# Nanobody substitutions against an iron-sulfur cluster assembly accessory protein

The target was an iron-sulfur cluster assembly accessory protein from a Gammaproteobacteria bacterium.

Target sequence: MLTITADAAAFIRQSAEQGNAQGLSLRVAAQRKESGEIEYAIGFDEATDDDIEFKTADVKVIVSPVYADLLQNCVMDYAEITPGERRIIFMNPNDPAYVPPTNVSGDVPQK

Starting nanobody (numbered sequentially, like the target): EVQLVESGGGLVQAGGSLRLSCVASGITFSGNSLAWYRQPPGNERDWVATIGDTLTYYADSVKGRFTVSRDNAKNTLYLQMNSLEPEDTATYYCWDFYHAIWGQGTLVTVSS

Modelled complex:
Amino acid sequence: MLTITADAAAFIRQSAEQGNAQGLSLRVAAQRKESGEIEYAIGFDEATDDDIEFKTADVKVIVSPVYADLLQNCVMDYAEITPGERRIIFMNPNDPAYVPPTNVSGDVPQK
Amino acid sequence: EVQLVESGGGLVQAGGSLRLSCVASGITFSGNSLAWYRQPPGNERDWVATIGDTLTYYADSVKGRFTVSRDNAKNTLYLQMNSLEPEDTATYYCWDFYHAIWGQGTLVTVSS
Repeated sequence: MLTITADAAAFIRQSAEQGNAQGLSLRVAAQRKESGEIEYAIGFDEATDDDIEFKTADVKVIVSPVYADLLQNCVMDYAEITPGERRIIFMNPNDPAYVPPTNVSGDVPQK
Repeated sequence: EVQLVESGGGLVQAGGSLRLSCVASGITFSGNSLAWYRQPPGNERDWVATIGDTLTYYADSVKGRFTVSRDNAKNTLYLQMNSLEPEDTATYYCWDFYHAIWGQGTLVTVSS
């Protein structure tokens, strides 16, 4: 099951407020590309009867059963990708392109 | 600094077509999940369409009429709108989910 860190959840809630989407759920769609890598399409939406609904880190999430297996054990985080730049990332063990962040230096200068 | 700028809106008759563009500066679209939203006059912002690298997902109200696409080399998101209806009248906004950045919006008016 997909989980969301506290930092990512805070960022997502702020994004929903900015876009007047506070009453909506986070839709996380995923697809395995021909390369084997996973791509994501994300938005704020209302749940349908076919959706799997759950809550993680106080965020309501909807996914389709069609691709839910691609999100198994995936963690959505809000993390530094380059010195000084943070963004939403997917740490997804089902994605062959995923490399765990074991080599990140936290002391790179930034402004 | 970081900006998303929409363009391509305007007045169009019902049944017509428009193509919207959203150009980013200060960030790179590549690898991001991007979306279009719209805010009809006097209403809240509604989700329209989302695109990953190639995966697309549409609100039921626009399926078959709208096509979202992207050109990462130009750092640009597109929305092709066909068979427009008066109910499509709204300000259309570009969204970068990963950075939580909205564009300024472009107005589309569909007359009957």

Nothing here was measured, and all structures and outcomes came from computational prediction.

## Gly31→Asp and Ser33→Asp

With Gly31→Asp and Ser33→Asp in CDR1, computed binding went down. The binder's Ser33 had packed against target Ile42 and hydrogen-bonded to its backbone, whereas Asp33 only grazed that strand. Asp31, like the glycine, hardly reached target Arg87. A carboxylate may suit the backbone site poorly, although neither substitution was tested alone.

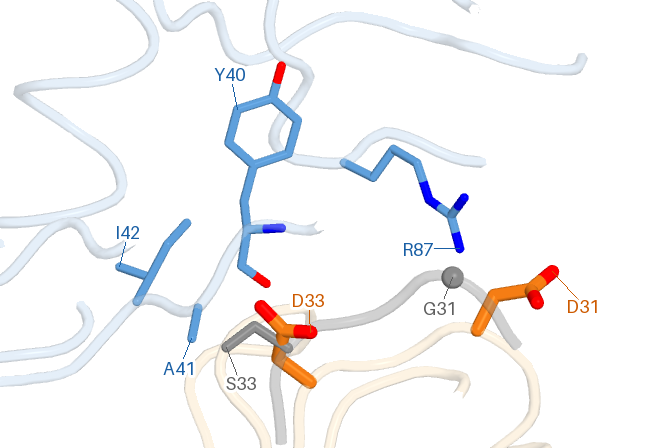
Ser33→Asp and Gly31→Asp near target Tyr40, Ala41, Ile42 and Arg87, with old side chains gray, new ones orange and target residues blue. In every panel, a dashed line is a polar contact in that particular model; the text goes by what most predictions agree on, which may be fewer bonds.

## Trp95→His and His99→Tyr

The CDR3 substitutions Trp95→His and His99→Tyr came out far ahead in the prediction. Where the binder's Trp95 had rested against target Ser15, His95 formed a hydrogen bond. Tyr99 kept the histidine's hydrogen bond to target Glu85 and its packing on Arg87, and also lay against Glu85. Both plausibly fitted these polar surfaces better, but their shares could not be separated. This candidate became the parent.

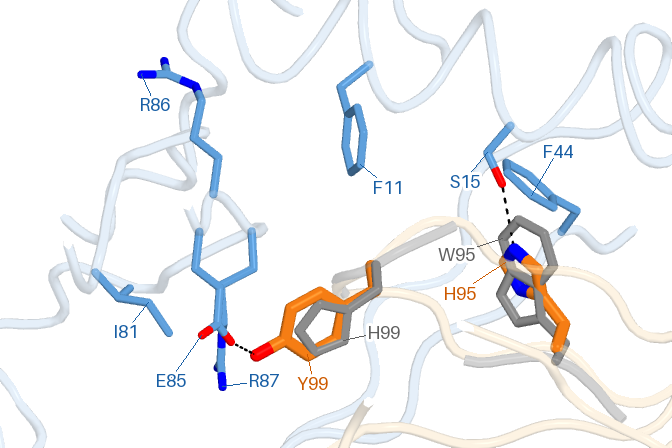
His99→Tyr and Trp95→His, with target Ser15, Glu85 and Arg87 among the residues shown.

## Tyr57→Phe and Tyr99→Arg

The predicted effect of Tyr57→Phe with Tyr99→Arg was strongly negative. In CDR2, the ring at position 57 moved from target Arg27 to Ala29 and Ala41. The binder's Arg99 made a salt bridge with target Glu85, but gave up the tyrosine's packing and brought positive charge close to target Arg87, which may have outweighed the ion pair.

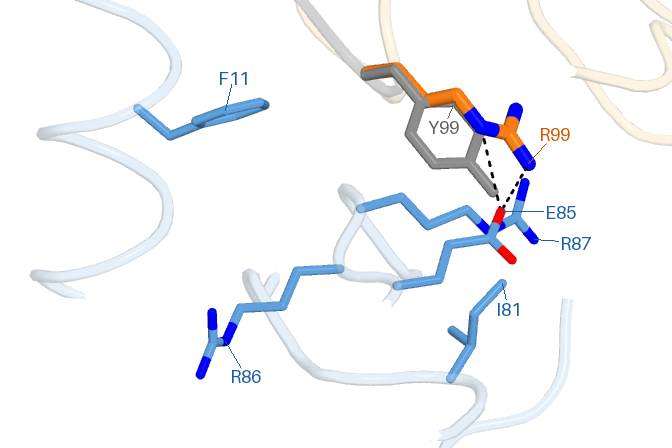
Tyr99→Arg beside target Glu85 and Arg87.

## Ala35→Ile and Leu55→Asn

Ala35→Ile and Leu55→Asn together were predicted to be very harmful. The binder's Leu55 had covered target Ala29, Ala30, Gln31, Glu39 and Ala41. Asn55 hydrogen-bonded to Gln31 and Glu39 but left the alanines, probably a poor trade on a nonpolar patch. In CDR1, the bulkier Ile35 reached target Gly43 and may also have contributed.

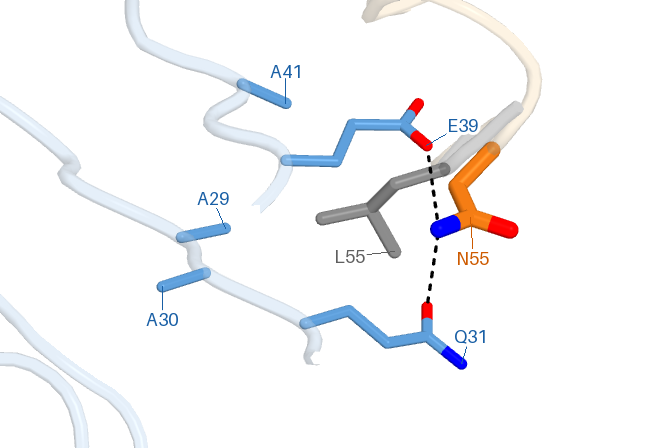
Leu55→Asn near target Ala29, Ala30, Gln31, Glu39 and Ala41.

## Gly52→Arg and Phe97→Trp

Computed binding fell sharply with Gly52→Arg and Phe97→Trp, and the nanobody adopted a different pose. Its Phe97 had sat among the hydrophobic target residues Ile12, Leu26, Ile42, Met76 and Ile88. Trp97 instead lay against target Arg27, Gly43, Phe44 and Asp45, while Arg52 met target Thr48, away from the strand the glycine had skimmed. Either larger side chain may have been too big for the original arrangement.

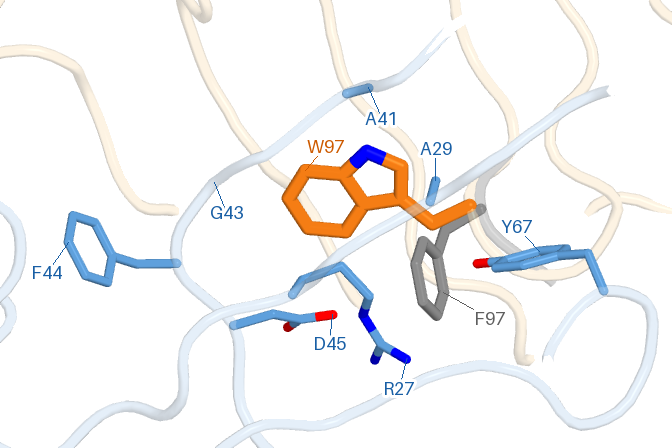
Phe97→Trp near target Arg27, Gly43, Phe44, Asp45 and Tyr67, with the old binder laid onto the new pose.

## Leu55→Met and Phe97→Met

The candidate carrying Leu55→Met and Phe97→Met came out far behind in the prediction. Met55 reproduced the leucine's contacts. Met97 still touched target Leu26 and Ile42, but traded Ile12, Met76 and Ile88 for Gly43 and Phe44. That made position 97 the likelier cause, with a flexible chain filling the pocket less well than a flat ring.

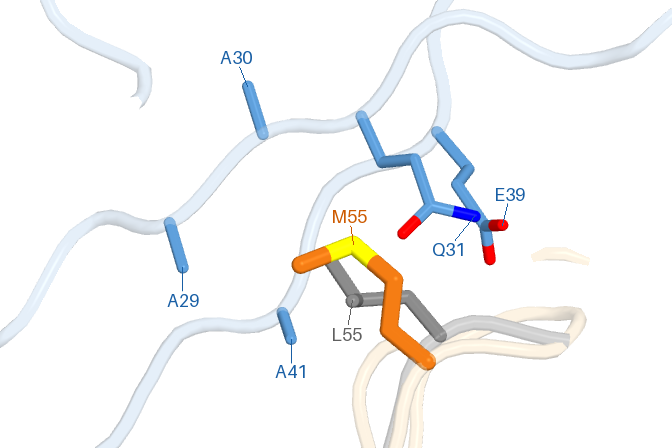
Leu55→Met against target Ala29, Ala30, Gln31, Glu39 and Ala41.

## Asn32→Thr and Thr56→Lys

Asn32→Thr with Thr56→Lys had a positive predicted effect. The binder's residue 32 only brushed target Arg87 before and after, and residue 56 had no lasting target contact in either form. The contacts therefore did not explain the gain. Both substitutions were carried into the new parent.

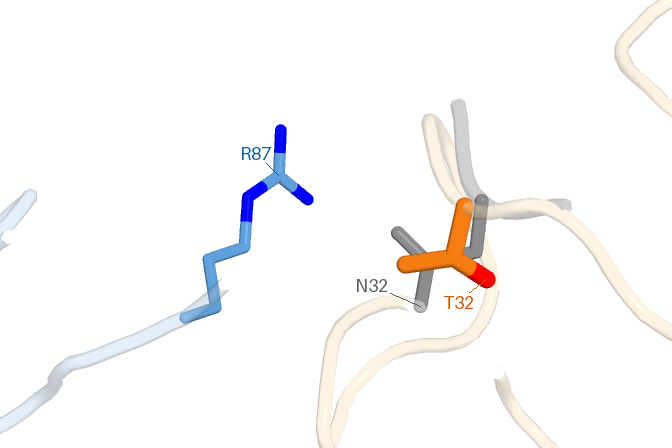
Asn32→Thr near target Arg87.

## Ser30→Thr and Tyr99→Phe

Combining Ser30→Thr with Tyr99→Phe sent computed binding steeply down. Neither residue at binder position 30 engaged the target steadily. Phe99 stayed on target Arg87 but, lacking a hydroxyl, lost the hydrogen bond to Glu85 along with the packing there. Together with the arginine candidate, this suggested that the site favored both a ring and a hydrogen-bond donor.

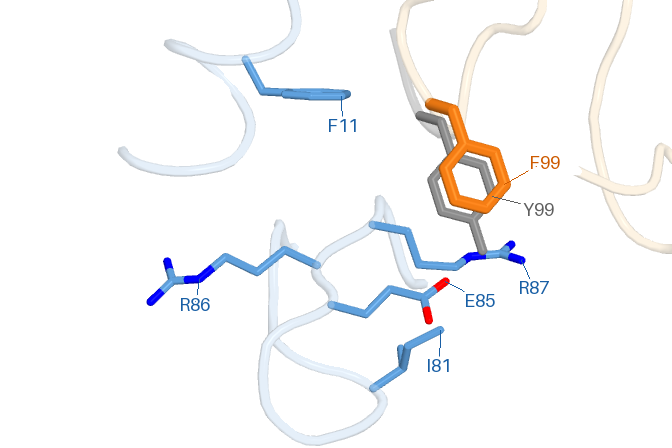
Tyr99→Phe beside target Glu85 and Arg87.

## Thr54→Val

Thr54→Val was predicted to be harmless, though no better. Valine lost the threonine's side-chain hydrogen bond to target Glu39 and retained the one from the binder's backbone. The hydroxyl thus seemed dispensable, perhaps because water competes for it. The parent kept Thr54.

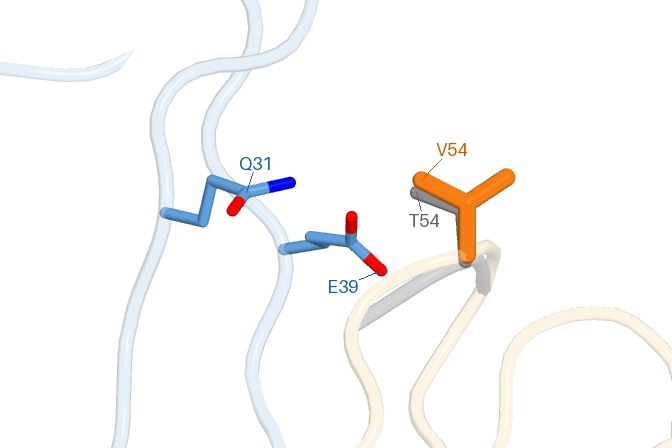
Thr54→Val near target Gln31 and Glu39.

## Asp53→Ser

On its own, Asp53→Ser came out behind in the prediction. The binder's Asp53 had formed a salt bridge with target Lys33. Serine kept the backbone hydrogen bond to target Glu39 and added one from its side chain, but this apparently did not make up for the lost charge pair.

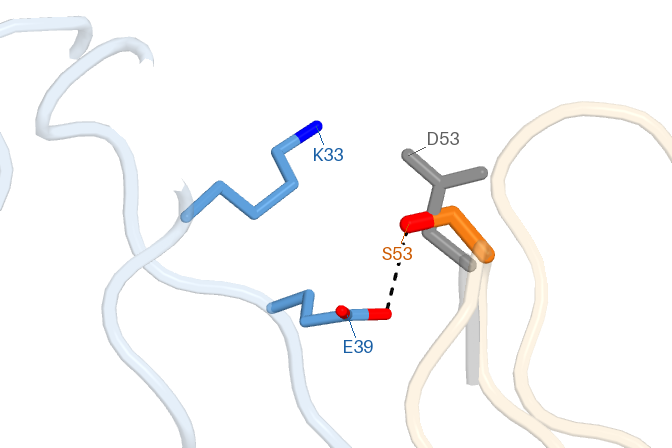
Asp53→Ser beside target Lys33 and Glu39.

## Tyr57→Leu

Computed binding went up with Tyr57→Leu. The tyrosine had leaned on target Arg27, whereas leucine settled against Ala29, Ala41 and Tyr67. Nearby, the binder's Leu55 also reached target Tyr67, and its Thr50 hydrogen-bonded to the backbone of target Ile42. A compact aliphatic side chain seemed to let CDR2 seat more closely, and this candidate became the parent.

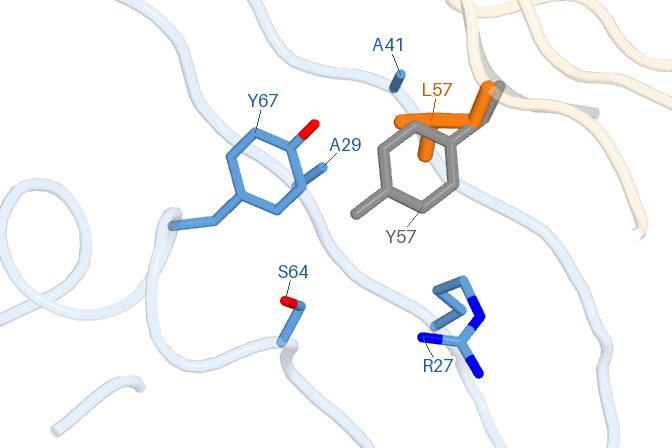
Tyr57→Leu among target Arg27, Ala29, Ala41 and Tyr67.

## Tyr98→Phe and Ala100→Pro

Tyr98→Phe plus Ala100→Pro had a large negative predicted effect. Phe98 preserved the tyrosine's packing on target Arg87, Ile88 and Phe90 and its backbone pairing with Ile88, and added Ile42. Pro100 stayed on target Ser15 but lost the alanine's contact with Phe11. Proline, which also constrains the backbone, was the more plausible cause, though it was not isolated.

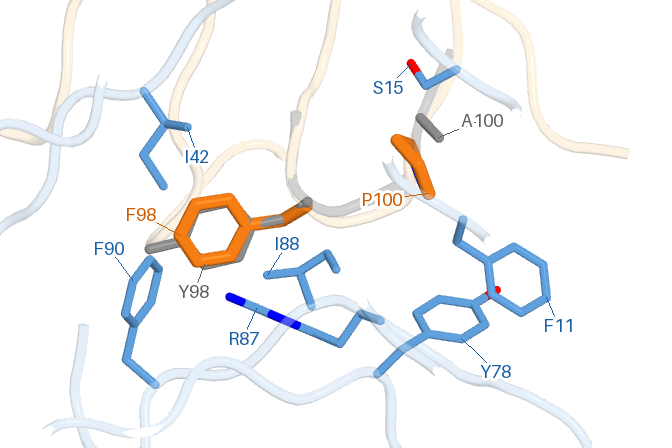
Tyr98→Phe and Ala100→Pro near target Phe11, Ser15, Arg87, Ile88 and Phe90.

## Asp53→Glu and Tyr98→Ile

The pair Asp53→Glu and Tyr98→Ile was predicted to be very harmful. Glu53 maintained the salt bridge with target Lys33. Ile98 held the backbone pairing with target Ile88 but no longer reached Phe90, and the binder's Leu55 and Leu57 both came off target Tyr67. Either the missing ring or a CDR2 shift caused by the longer acid could have been responsible.

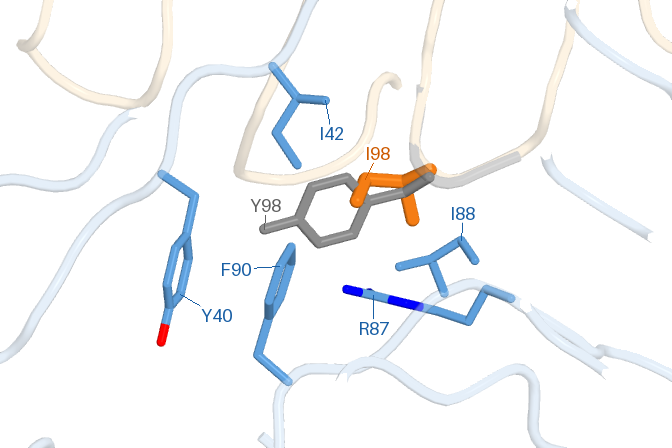
Tyr98→Ile near target Arg87, Ile88 and Phe90.

## Leu55→Phe and Ala100→Gln

With Leu55→Phe and Ala100→Gln, the predicted effect was negative. Phe55 covered most of the leucine's patch, but both it and the binder's Leu57 missed target Tyr67. Gln100 gained a hydrogen bond to target Ser15 and packing on Ile12, while the binder's Tyr98 stopped packing on target Ile88. The added bulk may have displaced neighbors in both loops.

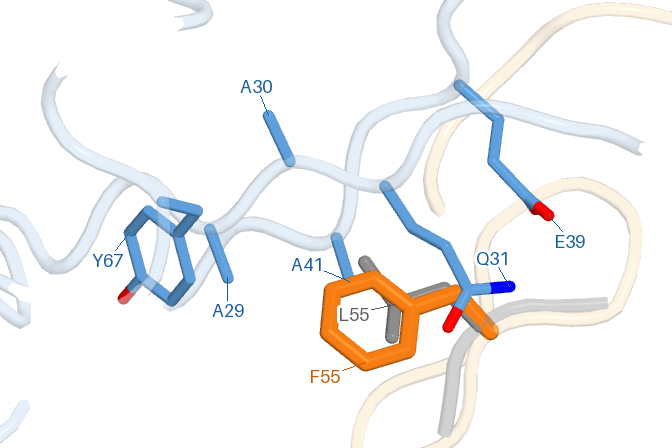
Leu55→Phe with target Ala29, Gln31, Glu39, Ala41 and Tyr67.

## Gly52→Pro and Phe97→Val

Gly52→Pro with Phe97→Val finished far behind the parent in the prediction. Of the target pocket that phenylalanine had filled, Val97 touched only Ile42. Pro52 pressed on target Tyr40 and Ala41, and the binder's Ser33 and Thr50 lost their hydrogen bonds to the backbone of target Ile42. An underfilled pocket and a disturbed strand edge were both plausible costs.

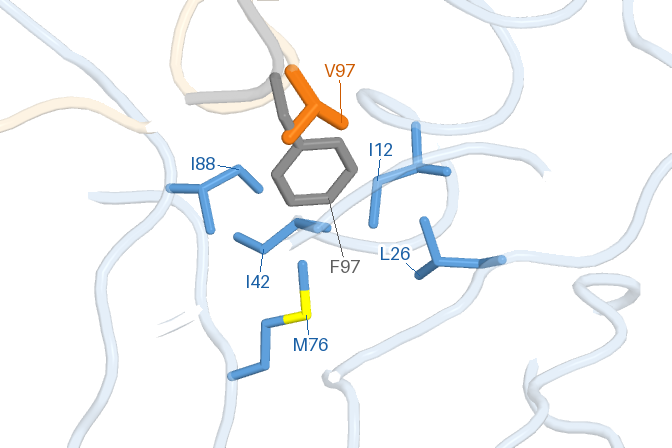
Phe97→Val amid target Ile12, Leu26, Ile42, Met76 and Ile88.

## Tyr98→His

Tyr98→His left computed binding essentially unchanged. Histidine packed on target Arg87, Ile88 and Phe90 and paired with the Ile88 backbone just as tyrosine had. A smaller ring appeared sufficient here, and the parent retained Tyr98.

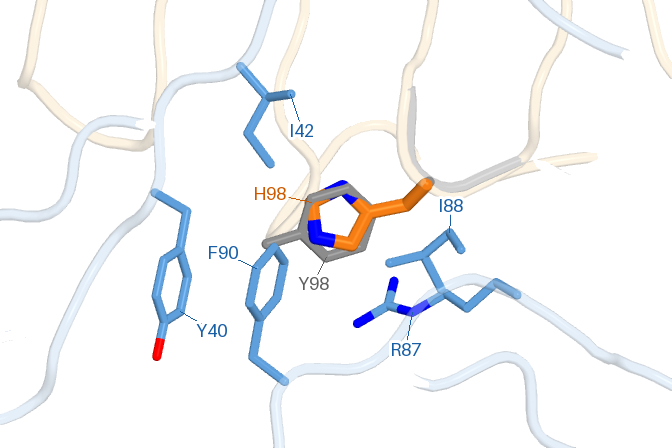
Tyr98→His against target Arg87, Ile88 and Phe90.

## Leu55→Ile and Leu57→Phe

Computed binding dropped with Leu55→Ile and Leu57→Phe. Ile55 lost target Ala29, Ala30 and Tyr67, possibly because branching next to the backbone limited its reach. Phe57 touched the same target residues as leucine, although the binder's Thr50 lost its hydrogen bond to target Ile42, so the ring may have shared the cost.

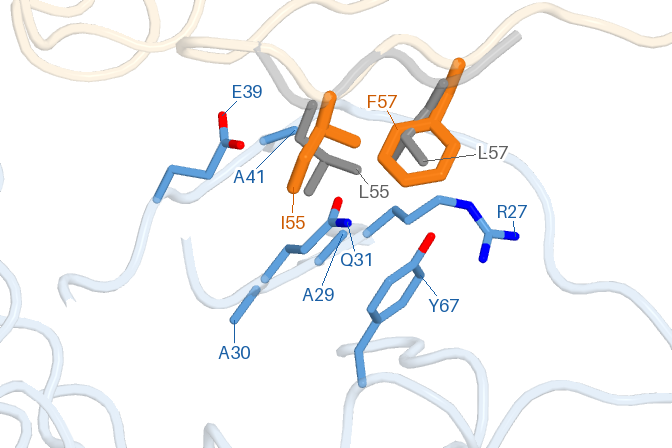
Leu55→Ile and Leu57→Phe near target Ala29, Ala30, Ala41 and Tyr67.

## Ala35→Thr

The predicted effect of Ala35→Thr was neutral. Alanine had scarcely met target Ile42, and threonine hydrogen-bonded to its backbone. The binder's Thr50 lost its own bond to that backbone, so the exchange seemed to cancel out. The substitution was not kept.

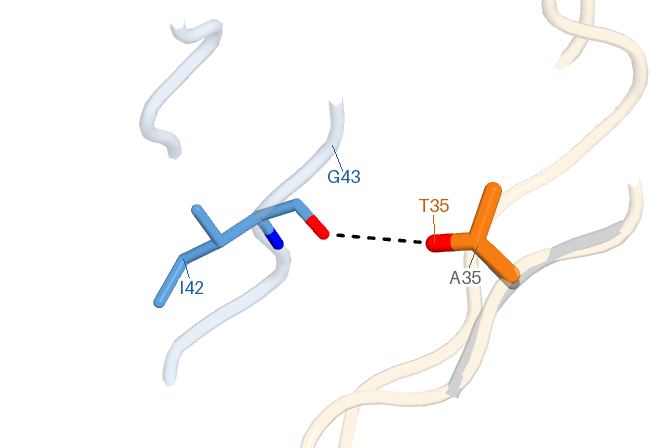
Ala35→Thr beside target Ile42 and Gly43.

## Ser33→Leu

Ser33→Leu was predicted to be harmful. Leucine packed on target Tyr40, Ile42 and Phe90, but could not make the serine's hydrogen bond to the Ile42 backbone, and the binder's Leu55 slipped off target Tyr67. As with aspartate, the result suggested that a small hydroxyl suited this position better.

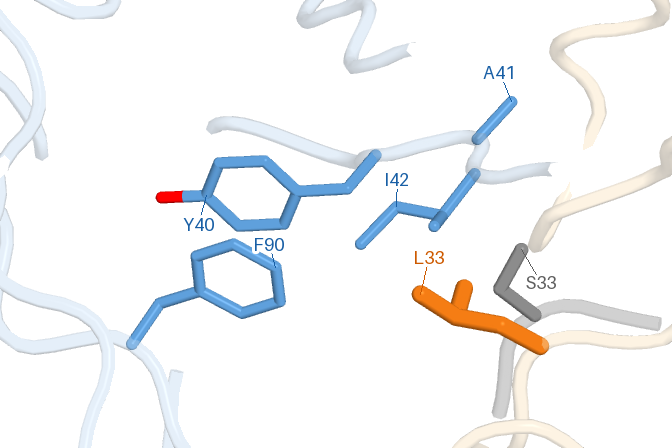
Ser33→Leu near target Tyr40, Ala41, Ile42 and Phe90.

## Final design and target preferences

The best design carried Asn32→Thr, Thr56→Lys, Tyr57→Leu, Trp95→His and His99→Tyr. It came out far ahead of the starting nanobody in the prediction, with a confidently modelled interface.

Final sequence: EVQLVESGGGLVQAGGSLRLSCVASGITFSGTSLAWYRQPPGNERDWVATIGDTLKLYADSVKGRFTVSRDNAKNTLYLQMNSLEPEDTATYYCHDFYYAIWGQGTLVTVSS

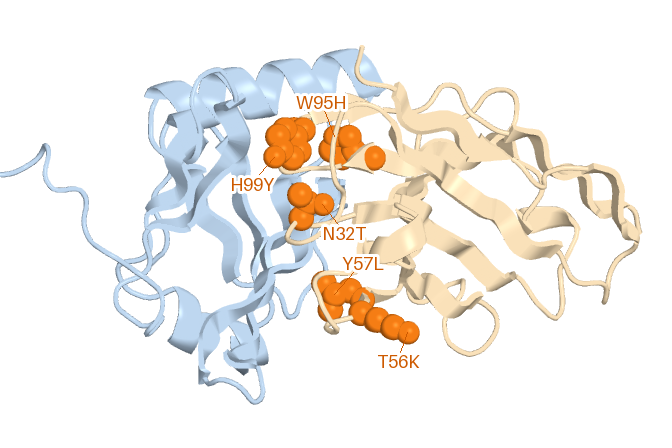
The final complex, with the target pale blue, the binder pale orange and side chains that differ from the start as orange spheres.

In CDR3, the predictions favored Phe97 in the hydrophobic pocket around target Ile42 and Ile88, a ring such as Tyr or His at 98 against target Phe90, and Tyr99 spanning target Glu85 and Arg87. His95 and a small Ala100 accompanied them at target Ser15. In CDR2, they favored leucines at 55 and 57 over target Ala29, Ala41 and Tyr67, and Asp53 opposite target Lys33. The binder's Ser33, Thr50 and framework Tyr37 hydrogen-bonded to the target backbone at Ile42 and Phe44.

The predictions argued against removing the acid at binder position 53 or putting a larger residue at 33. Candidates that replaced Gly52, Leu55, Phe97, Tyr99 or Ala100 also all fell behind, though always with a second substitution present. Extra hydrogen bonds or salt bridges did not rescue candidates that gave up nonpolar packing.